The target is an HTH cro/C1-type domain-containing protein from Thermoplasmata.

Target sequence: MTFKTPCEKIVWNLLPAIRRELAISLINKQKLSQKEVAEKLGISEAAVSRYINGKRGGLGILKNEKVKNQIDKSAKKIINGNEEIVIKETCQVCKLLQTNEILIDIA

Starting antibody Fv (heavy-chain residues marked H:, light-chain residues L:, target residues unprefixed, each chain numbered sequentially): VH: QVQLVQSGSELKKPGASVKVSCKASEYTFTDYAMNWVKQAPGQGFEWMGWINTDTGKPTYAQGFTGRFVFSLDTSVSTAYLQISSLKAEDTATYYCANDYYYVIYYWGQGTTVTVSS VL: DVVMTQTPPSLPVNPGEPASISCRSSQSLVDSWGDTYLHWYLQKPGQSPQLLIYKASNRASGVPDRFSGSGSGTDFTLKISWVEAEDVGVYFCSQDYELPETFGGGTKLEIK

This is the structural model for those sequences.
Amino acid sequence: MTFKTPCEKIVWNLLPAIRRELAISLINKQKLSQKEVAEKLGISEAAVSRYINGKRGGLGILKNEKVKNQIDKSAKKIINGNEEIVIKETCQVCKLLQTNEILIDIA
Amino acid sequence: QVQLVQSGSELKKPGASVKVSCKASEYTFTDYAMNWVKQAPGQGFEWMGWINTDTGKPTYAQGFTGRFVFSLDTSVSTAYLQISSLKAEDTATYYCANDYYYVIYYWGQGTTVTVSS
Amino acid sequence: DVVMTQTPPSLPVNPGEPASISCRSSQSLVDSWGDTYLHWYLQKPGQSPQLLIYKASNRASGVPDRFSGSGSGTDFTLKISWVEAEDVGVYFCSQDYELPETFGGGTKLEIK
Repeated sequence: MTFKTPCEKIVWNLLPAIRRELAISLINKQKLSQKEVAEKLGISEAAVSRYINGKRGGLGILKNEKVKNQIDKSAKKIINGNEEIVIKETCQVCKLLQTNEILIDIA
Repeated sequence: QVQLVQSGSELKKPGASVKVSCKASEYTFTDYAMNWVKQAPGQGFEWMGWINTDTGKPTYAQGFTGRFVFSLDTSVSTAYLQISSLKAEDTATYYCANDYYYVIYYWGQGTTVTVSS
Repeated sequence: DVVMTQTPPSLPVNPGEPASISCRSSQSLVDSWGDTYLHWYLQKPGQSPQLLIYKASNRASGVPDRFSGSGSGTDFTLKISWVEAEDVGVYFCSQDYELPETFGGGTKLEIK
């Protein structure tokens, strides 16, 4: 099964940043294991570990309080959702970043 | 251009310690993890682990959970690899390499550690 | 651990001819989003490795378009459409789908 989001054409590095912050919220606030996070987000356990422990969020998306709150809200919805919820919530964070003119230079 | 400059090669006796430095420039050091990779003579690469450059939390591959310590000095944008109780099998070239675009991207020039009696 | 098997171990070619290097993984490297965790590096003589291709098919910055990557699941290919003298070195595939990250054994490209 291949997940897809309508937002994936906007900023190619934005999706990894959003996935990272969702993964951190799922582990820290929703208390999922890394394996459970990998399953929920549709990524490998190694990718979760890279997001949690290796690559930090130098993108600055959590500096905006609306984005912080949306990440935590979206993570909570993902716990009880299916792949459609994961795609919807990821896109909602992406739209919020665009709406608030939060530009992230990942290059 | 991103640069990772490592300390010079070292000749050590078994049982000694070595500390390899890796100084980063031309990017924000704390934005990307730093990996360490071993290349023994005539062999391929072996991933040793990485360190989160923001929190200082290391992650070690299974074979590197003992005598190997990753550390940082963020004030000078430098990562360190310390190897204690050196053994002959530690003879290798050690590379630092950063995570850039969520993949190991830029590599240091390597530091050769030779352990001999 | 994911085993990465590279072929051939040595690849002599004439300048101007194409070259092809194969890499096979012991398990799929593709996630639910379709991202492929397979990368290619070149280590030129006396130099540190440089990234050529990331996520199977994307050229890293500054890499000539004569280098291309392809493949799916467990079978991957690096192609050089015409070999130049500066391409000499050892080519490695790697995976970071599963930890520990692992590397292929390398392919030494030489000019005949």

All structures and binding outcomes here are model predictions, not measurements.

The first mutant combines H:Y32→S with L:W33→Y, and its interaction with the target is predicted to be disfavoured relative to the starting design. Neither residue at H:32, in CDR-H1, holds a steady contact, though the neighbouring H:D31 loses its salt bridge to R56. In CDR-L1, L:W33 lies against R19, V86 and I87 and hydrogen-bonds to the L41 backbone. Tyrosine keeps that bond and R19, but trades V86 and I87 for L41, G42 and I43. Leaving the hydrophobic pair is a plausible cost, although the substitutions are not tested separately.

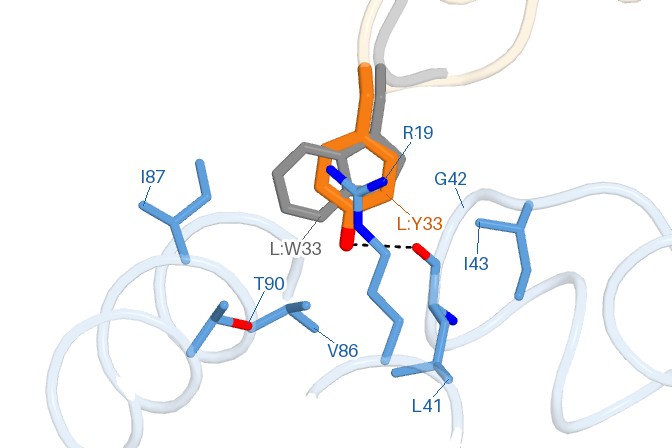
L:W33→Y beside R19, L41, V86 and I87, with the old side chain gray, the new one orange and target residues blue. Here and below, any dashes link polar atoms that lie close in one sampled model; only those that persist from model to model count as bonds in the text.

The next mutant carries L:D31→N and L:E101→W. The predicted effect on binding, judged against the starting design, is a large improvement. L:D31, in CDR-L1, rests on I43, whereas asparagine only grazes R19, G42 and I43. In CDR-L3, the salt bridge from L:E101 to R50 gives way to tryptophan packing against A46 and R50. Since H:D99 and L:D96 already pair with R50, an aromatic face may serve this arginine better than another carboxylate. H:Y102 gains a backbone hydrogen bond to R50 and L:W33 reaches G42, while the H:D31 salt bridge to R56 disappears. The credit cannot be divided, and both substitutions carry forward in what is now the current lead.

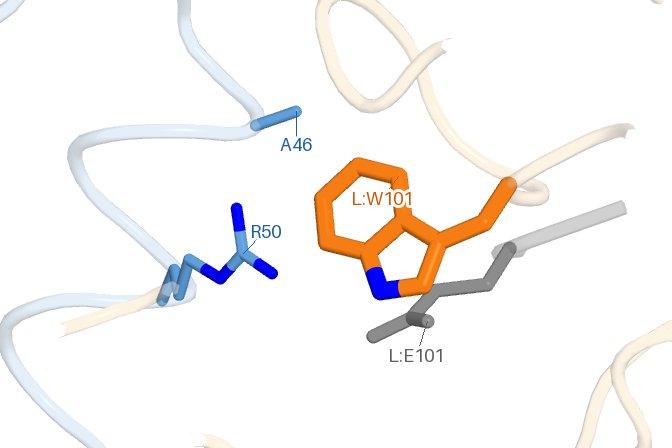
L:E101→W with target residues A46 and R50.

According to the structural model, H:Y105→S with L:Y97→R decreases binding to the target. H:Y105, in CDR-H3, leans on W12, which serine does not reach. Arginine at L:97, in CDR-L3, retains the backbone hydrogen bond to S44 but not the tyrosine's packing. The backbone bond between L:S32 and G42 also goes. A new salt bridge from H:D31 to K55 and contact between H:Y101 and N13 apparently do not make up for these losses.

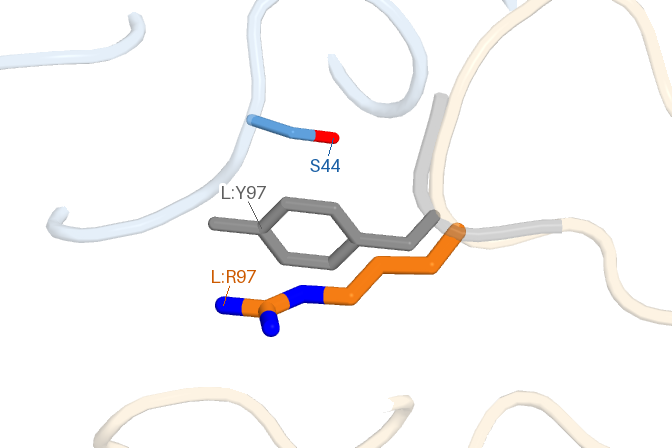
L:Y97→R beside target residue S44.

In the mutant with H:W50→Y and H:Y105→I, the modelled association is weaker than in the current lead. H:W50, in CDR-H2, spans S49, R50 and N53. The smaller tyrosine hydrogen-bonds to S49 and still meets N53, but leaves R50. Isoleucine at H:105 loses W12, as does the framework residue L:Y54, and L:L99 comes off A46. H:Y101 picks up N13 and P16, yet thinner coverage of R50 and W12 may matter more.

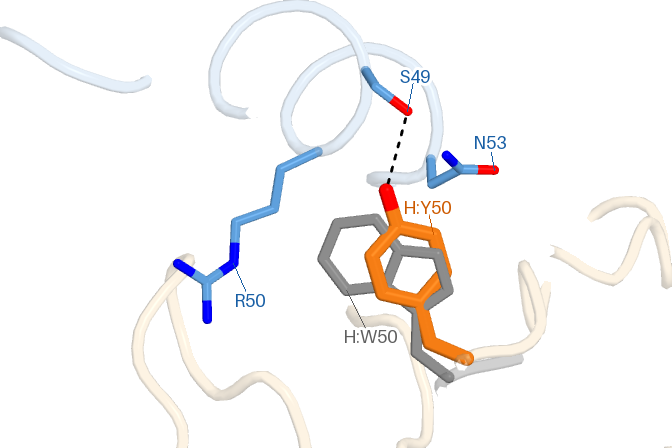
H:W50→Y with target residues S49, R50 and N53.

Swapped into the current lead, L:W33→F sharply impairs predicted binding. Phenylalanine stays on R19, V86 and I87 but loses G42 and T90, and it has no donor for the hydrogen bond to the L41 backbone. Small gains at H:Y101 and L:S32 do not compensate. Tyrosine kept the bond and lost V86 and I87, so the site seems to need the indole's combination of a broad surface and an NH group.

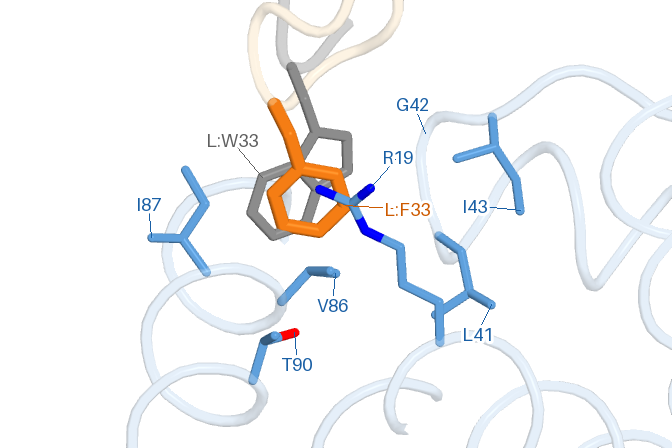
L:W33→F among target residues R19, L41, G42, V86, I87 and T90.

H:A33→L, compared with the current lead, is predicted to enhance affinity for the target. Alanine at this CDR-H1 position only brushes N53, whereas leucine extends to R50, N53 and G54. With no other contacts changing, the gain probably comes from filling spare room beside R50 with a nonpolar side chain. The substitution carries forward, and this mutant becomes the current lead.

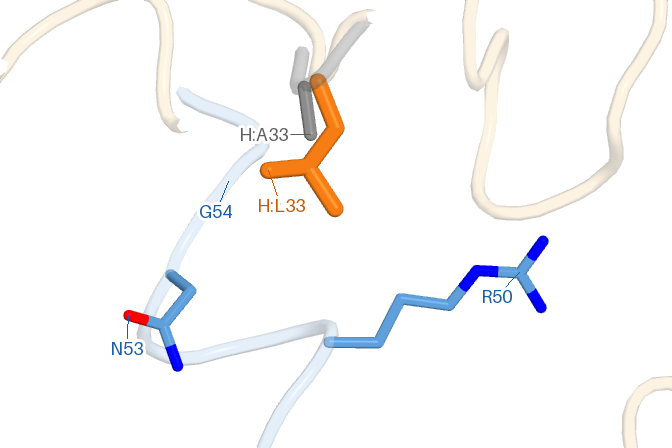
H:A33→L with target residues R50, N53 and G54.

With L:Y37→I, interaction with the target is expected to be disfavoured. The CDR-L1 tyrosine makes only glancing contact with R19 and A47, and isoleucine makes none that persists. Meanwhile L:W33 exchanges G42 for T5. The lost direct contact is too light to explain much, so the tyrosine may help position the loop.

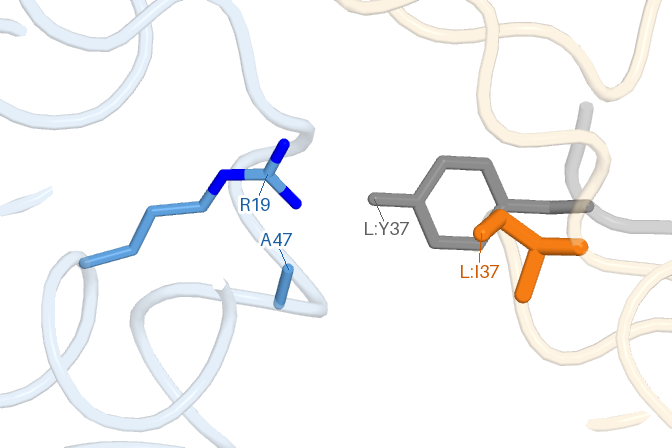
L:Y37→I near target residues R19 and A47.

For H:Y102→S with L:S32→K, the computed effect on binding is a reduction. Serine preserves the CDR-H3 backbone hydrogen bond to R50 but gives up the ring's packing on P16, R50 and Y51. Lysine in CDR-L1 keeps the G42 contacts and adds packing and a backbone bond with F3, plus a salt bridge to E83. However, H:Y101 and L:Y54 both leave W12, and L:W33 leaves G42. The lost aromatic packing may outweigh the lysine's additions, though either substitution could be responsible.

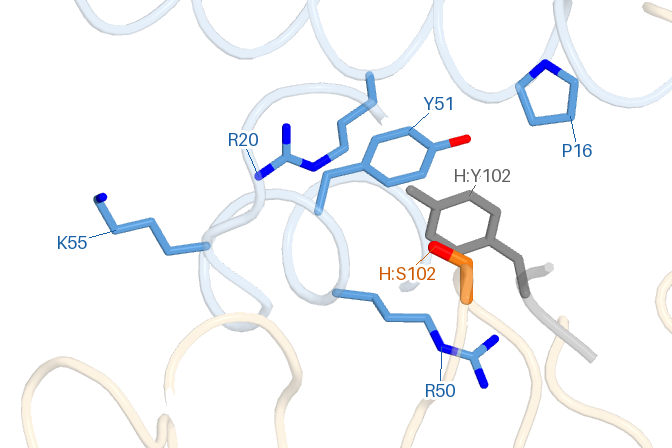
H:Y102→S with target residues P16, R20, R50, Y51 and K55.

L:W33→F is tried again, now alongside H:L33, and according to the model it greatly decreases binding. This time the ring touches L41, G42 and I43 as well as R19, V86 and I87. It still lacks T90 and the hydrogen bond to L41, which suggests that general hydrophobic contact cannot replace the particular fit of tryptophan.

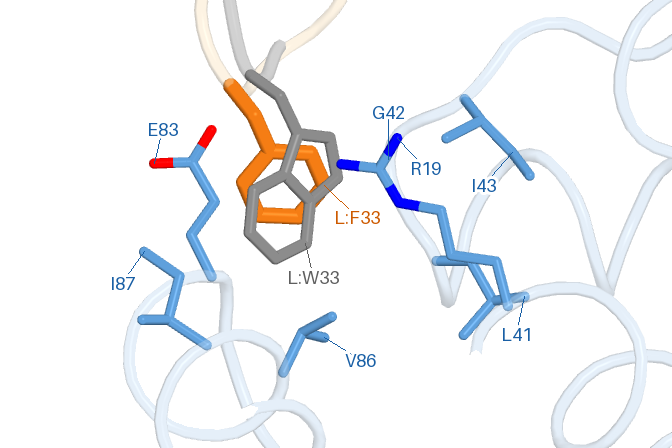
L:W33→F with target residues R19, L41, G42, I43, V86 and I87.

In the mutant with H:D99→N and H:Y101→N, predicted binding is far weaker than in the current lead. The model finds no reliable placement, so new contacts cannot be read. In the lead's CDR-H3, H:D99 lies against R50 and forms a salt bridge with it, while H:Y101 packs against W12 and I106 and hydrogen-bonds to the I106 backbone. The asparagines remove a charge and a ring together, and either loss could be decisive.

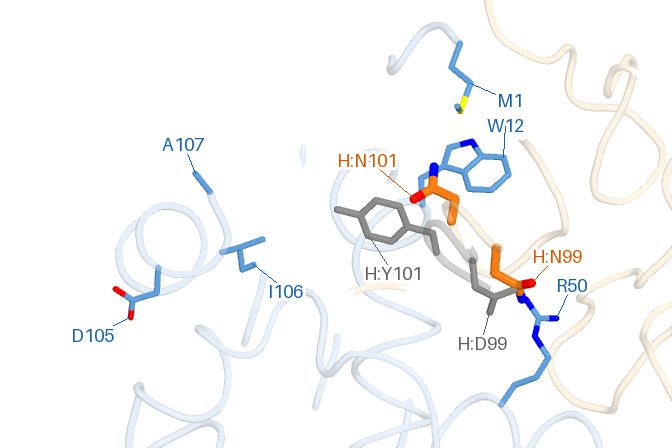
H:D99→N and H:Y101→N with target residues including W12, R50 and I106.

Introduced alone, L:D96→K is expected to impair binding severely. Again the complex cannot be modelled with confidence. The CDR-L3 aspartate packs against R50 and pairs with its charge, so lysine would both break that pairing and bring like charges together, a likely reason for the drop.

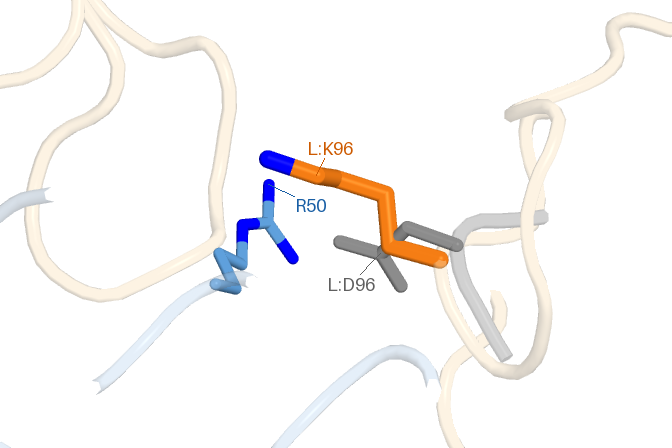
L:D96→K beside R50, with the mutant laid onto the earlier design's pose.

L:Y97→E is predicted to reduce affinity relative to the current lead. Like arginine before it, glutamate keeps the backbone hydrogen bond to S44 and loses the packing. The same pattern with opposite charges suggests that the ring itself is what contributes here.

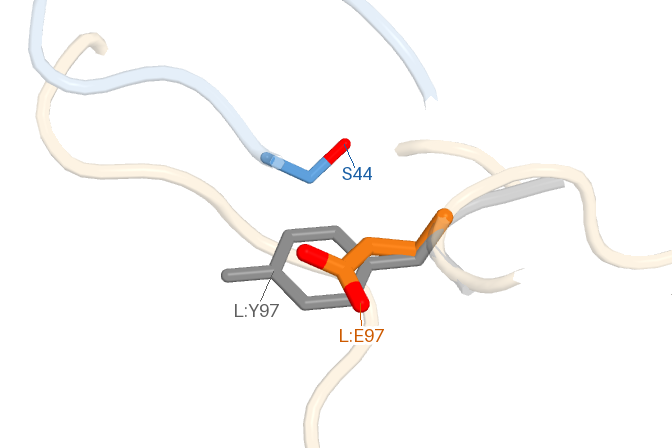
L:Y97→E beside target residue S44.

Under L:N31→I, the modelled interaction is strongly disfavoured. Where asparagine skims R19, G42 and I43, isoleucine presses on G42, I43 and S44. The adjacent L:S32 loses its backbone bond to G42, H:W50 leaves S49 and H:N52 leaves N53, while H:Y101 and H:Y102 find new hydrogen bonds to N13 and R20. The branched side chain seems to crowd the G42 loop and disturb the fit as far away as the heavy chain.

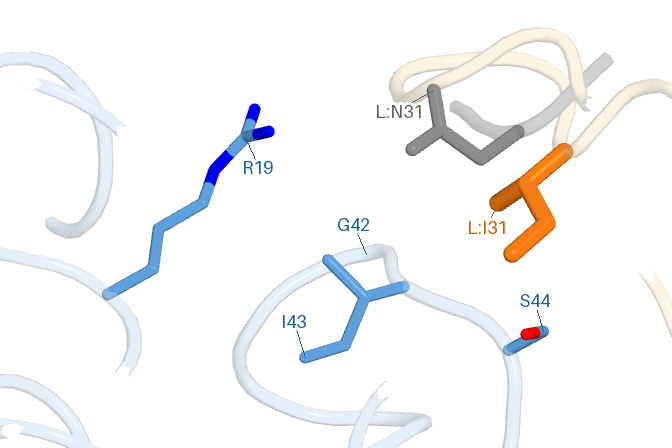
L:N31→I with target residues R19, G42, I43 and S44.

The predicted effect of H:Y102→D with L:L99→F is roughly neutral, and the current lead stays. Aspartate loses P16 but keeps Y51 and R50, including the backbone bond, and forms salt bridges with R20 and R56. Phenylalanine in CDR-L3 adds S49 to the leucine's contact with A46. Elsewhere, H:Y101 bonds to the A107 backbone and L:W33 loses G42. Charge pairing in this basic patch may replace the ring in a way serine cannot, although the substitutions could also be offsetting each other.

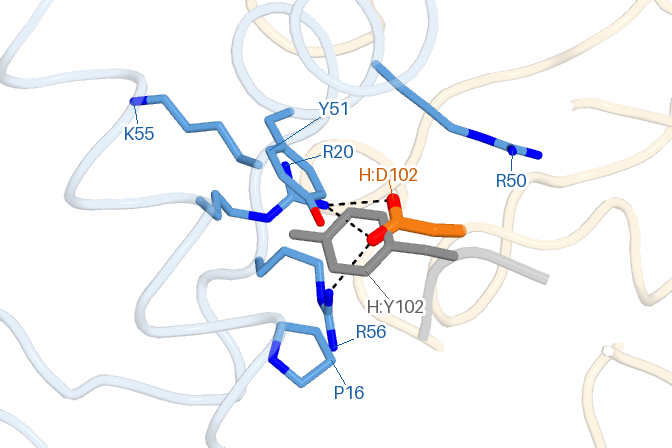
H:Y102→D among target residues P16, R20, R50, Y51 and R56.

According to the model, H:L33→G with H:Y101→Q decreases binding. Glycine gives up the leucine's contacts with R50, N53 and G54 and merely grazes K55. Glutamine still meets W12 but loses both the packing and the hydrogen bond at I106. The result fits the earlier benefit of filling H:33, though the share due to H:101 is unknown.

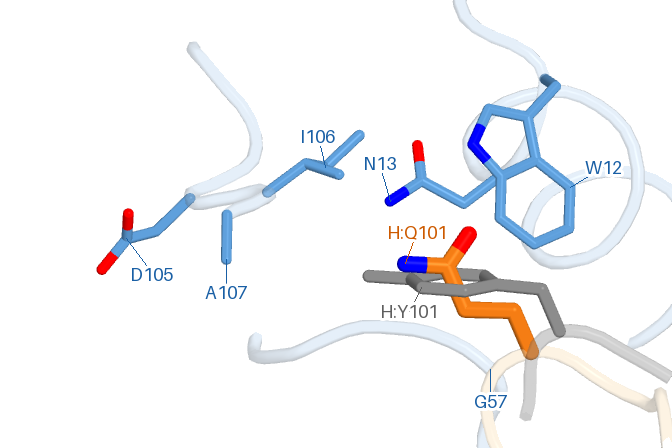
H:Y101→Q with target residues including W12, I106 and A107.

In the mutant with L:N31→Q and L:Y54→M, computed binding is much weaker than in the current lead. The binder shifts on the target, with glutamine against G42 and the framework methionine on W12, which tyrosine also contacts. L:W33 gains L41 and E83, and H:Y101 bonds to N13. The losses repeat those seen with isoleucine at L:31: L:S32 to G42, H:W50 to S49 and H:N52 to N53. This points to limited room at L:31, without ruling out a cost from the methionine.

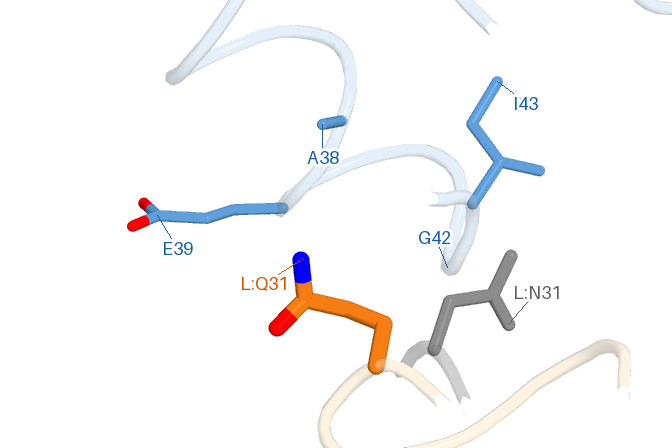
L:N31→Q near A38, E39, G42 and I43, with the old binder laid onto the new pose.

Placed in the current lead, H:D54→N with H:Y100→F does not appreciably alter predicted binding, and neither is retained. H:D54, in CDR-H2, pairs with R56 in the starting design, but by now neither aspartate nor asparagine holds a steady contact. Phenylalanine in CDR-H3 touches A107 where tyrosine has no lasting partner, and H:W50 picks up N53. Both positions appear peripheral enough to tolerate conservative changes.

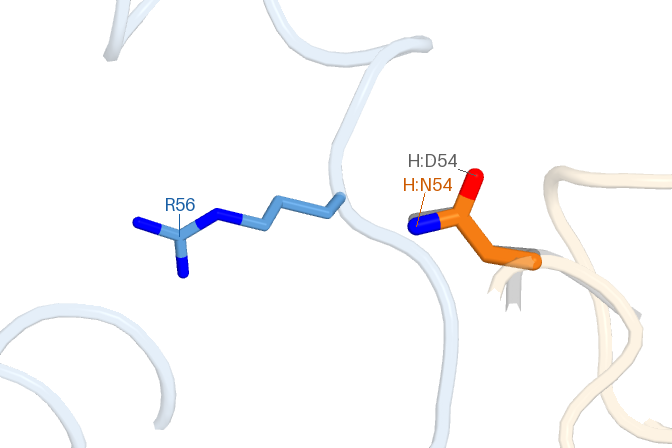
H:D54→N near target residue R56.

The best design overall carries H:A33→L, L:D31→N and L:E101→W. It is predicted to bind far better than the start, with a confidently modelled interface.

Final sequence: VH: QVQLVQSGSELKKPGASVKVSCKASEYTFTDYLMNWVKQAPGQGFEWMGWINTDTGKPTYAQGFTGRFVFSLDTSVSTAYLQISSLKAEDTATYYCANDYYYVIYYWGQGTTVTVSS VL: DVVMTQTPPSLPVNPGEPASISCRSSQSLVNSWGDTYLHWYLQKPGQSPQLLIYKASNRASGVPDRFSGSGSGTDFTLKISWVEAEDVGVYFCSQDYELPWTFGGGTKLEIK

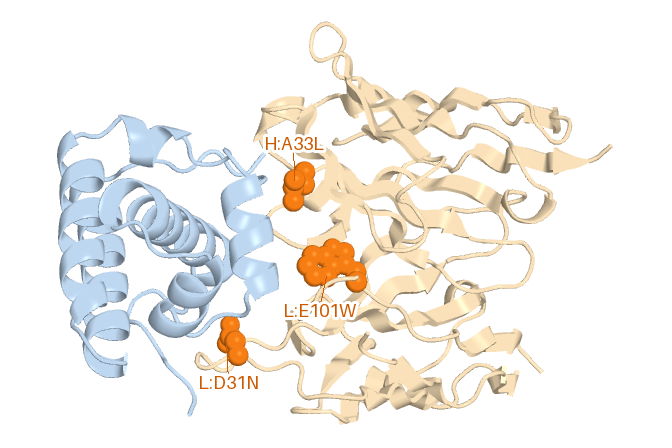
The final complex, with the target pale blue, the binder pale orange and side chains that differ from the start as orange spheres.

The predictions favour a binder built around R50, with acidic residues at L:96 and probably H:99, and bulky packing from H:L33, H:W50, H:Y102 and L:W101. They also favour tryptophan at L:33, which covers R19, V86, I87 and T90 while hydrogen-bonding to the L41 backbone, with L:D35 pairing with R19 nearby. Along G42 to S44, the preference is for a compact polar residue at L:31, an intact backbone bond from L:S32 and tyrosine at L:97, with L:Y37 apparently in support. Aromatic contact with W12 and I106, as from H:Y101, also seems useful, though no mutant isolates it. The models argue against positive charge at L:96, smaller rings at L:33, bulkier side chains at L:31 and an unfilled H:33. New contacts at the edges do not appear to repay disturbing these anchors.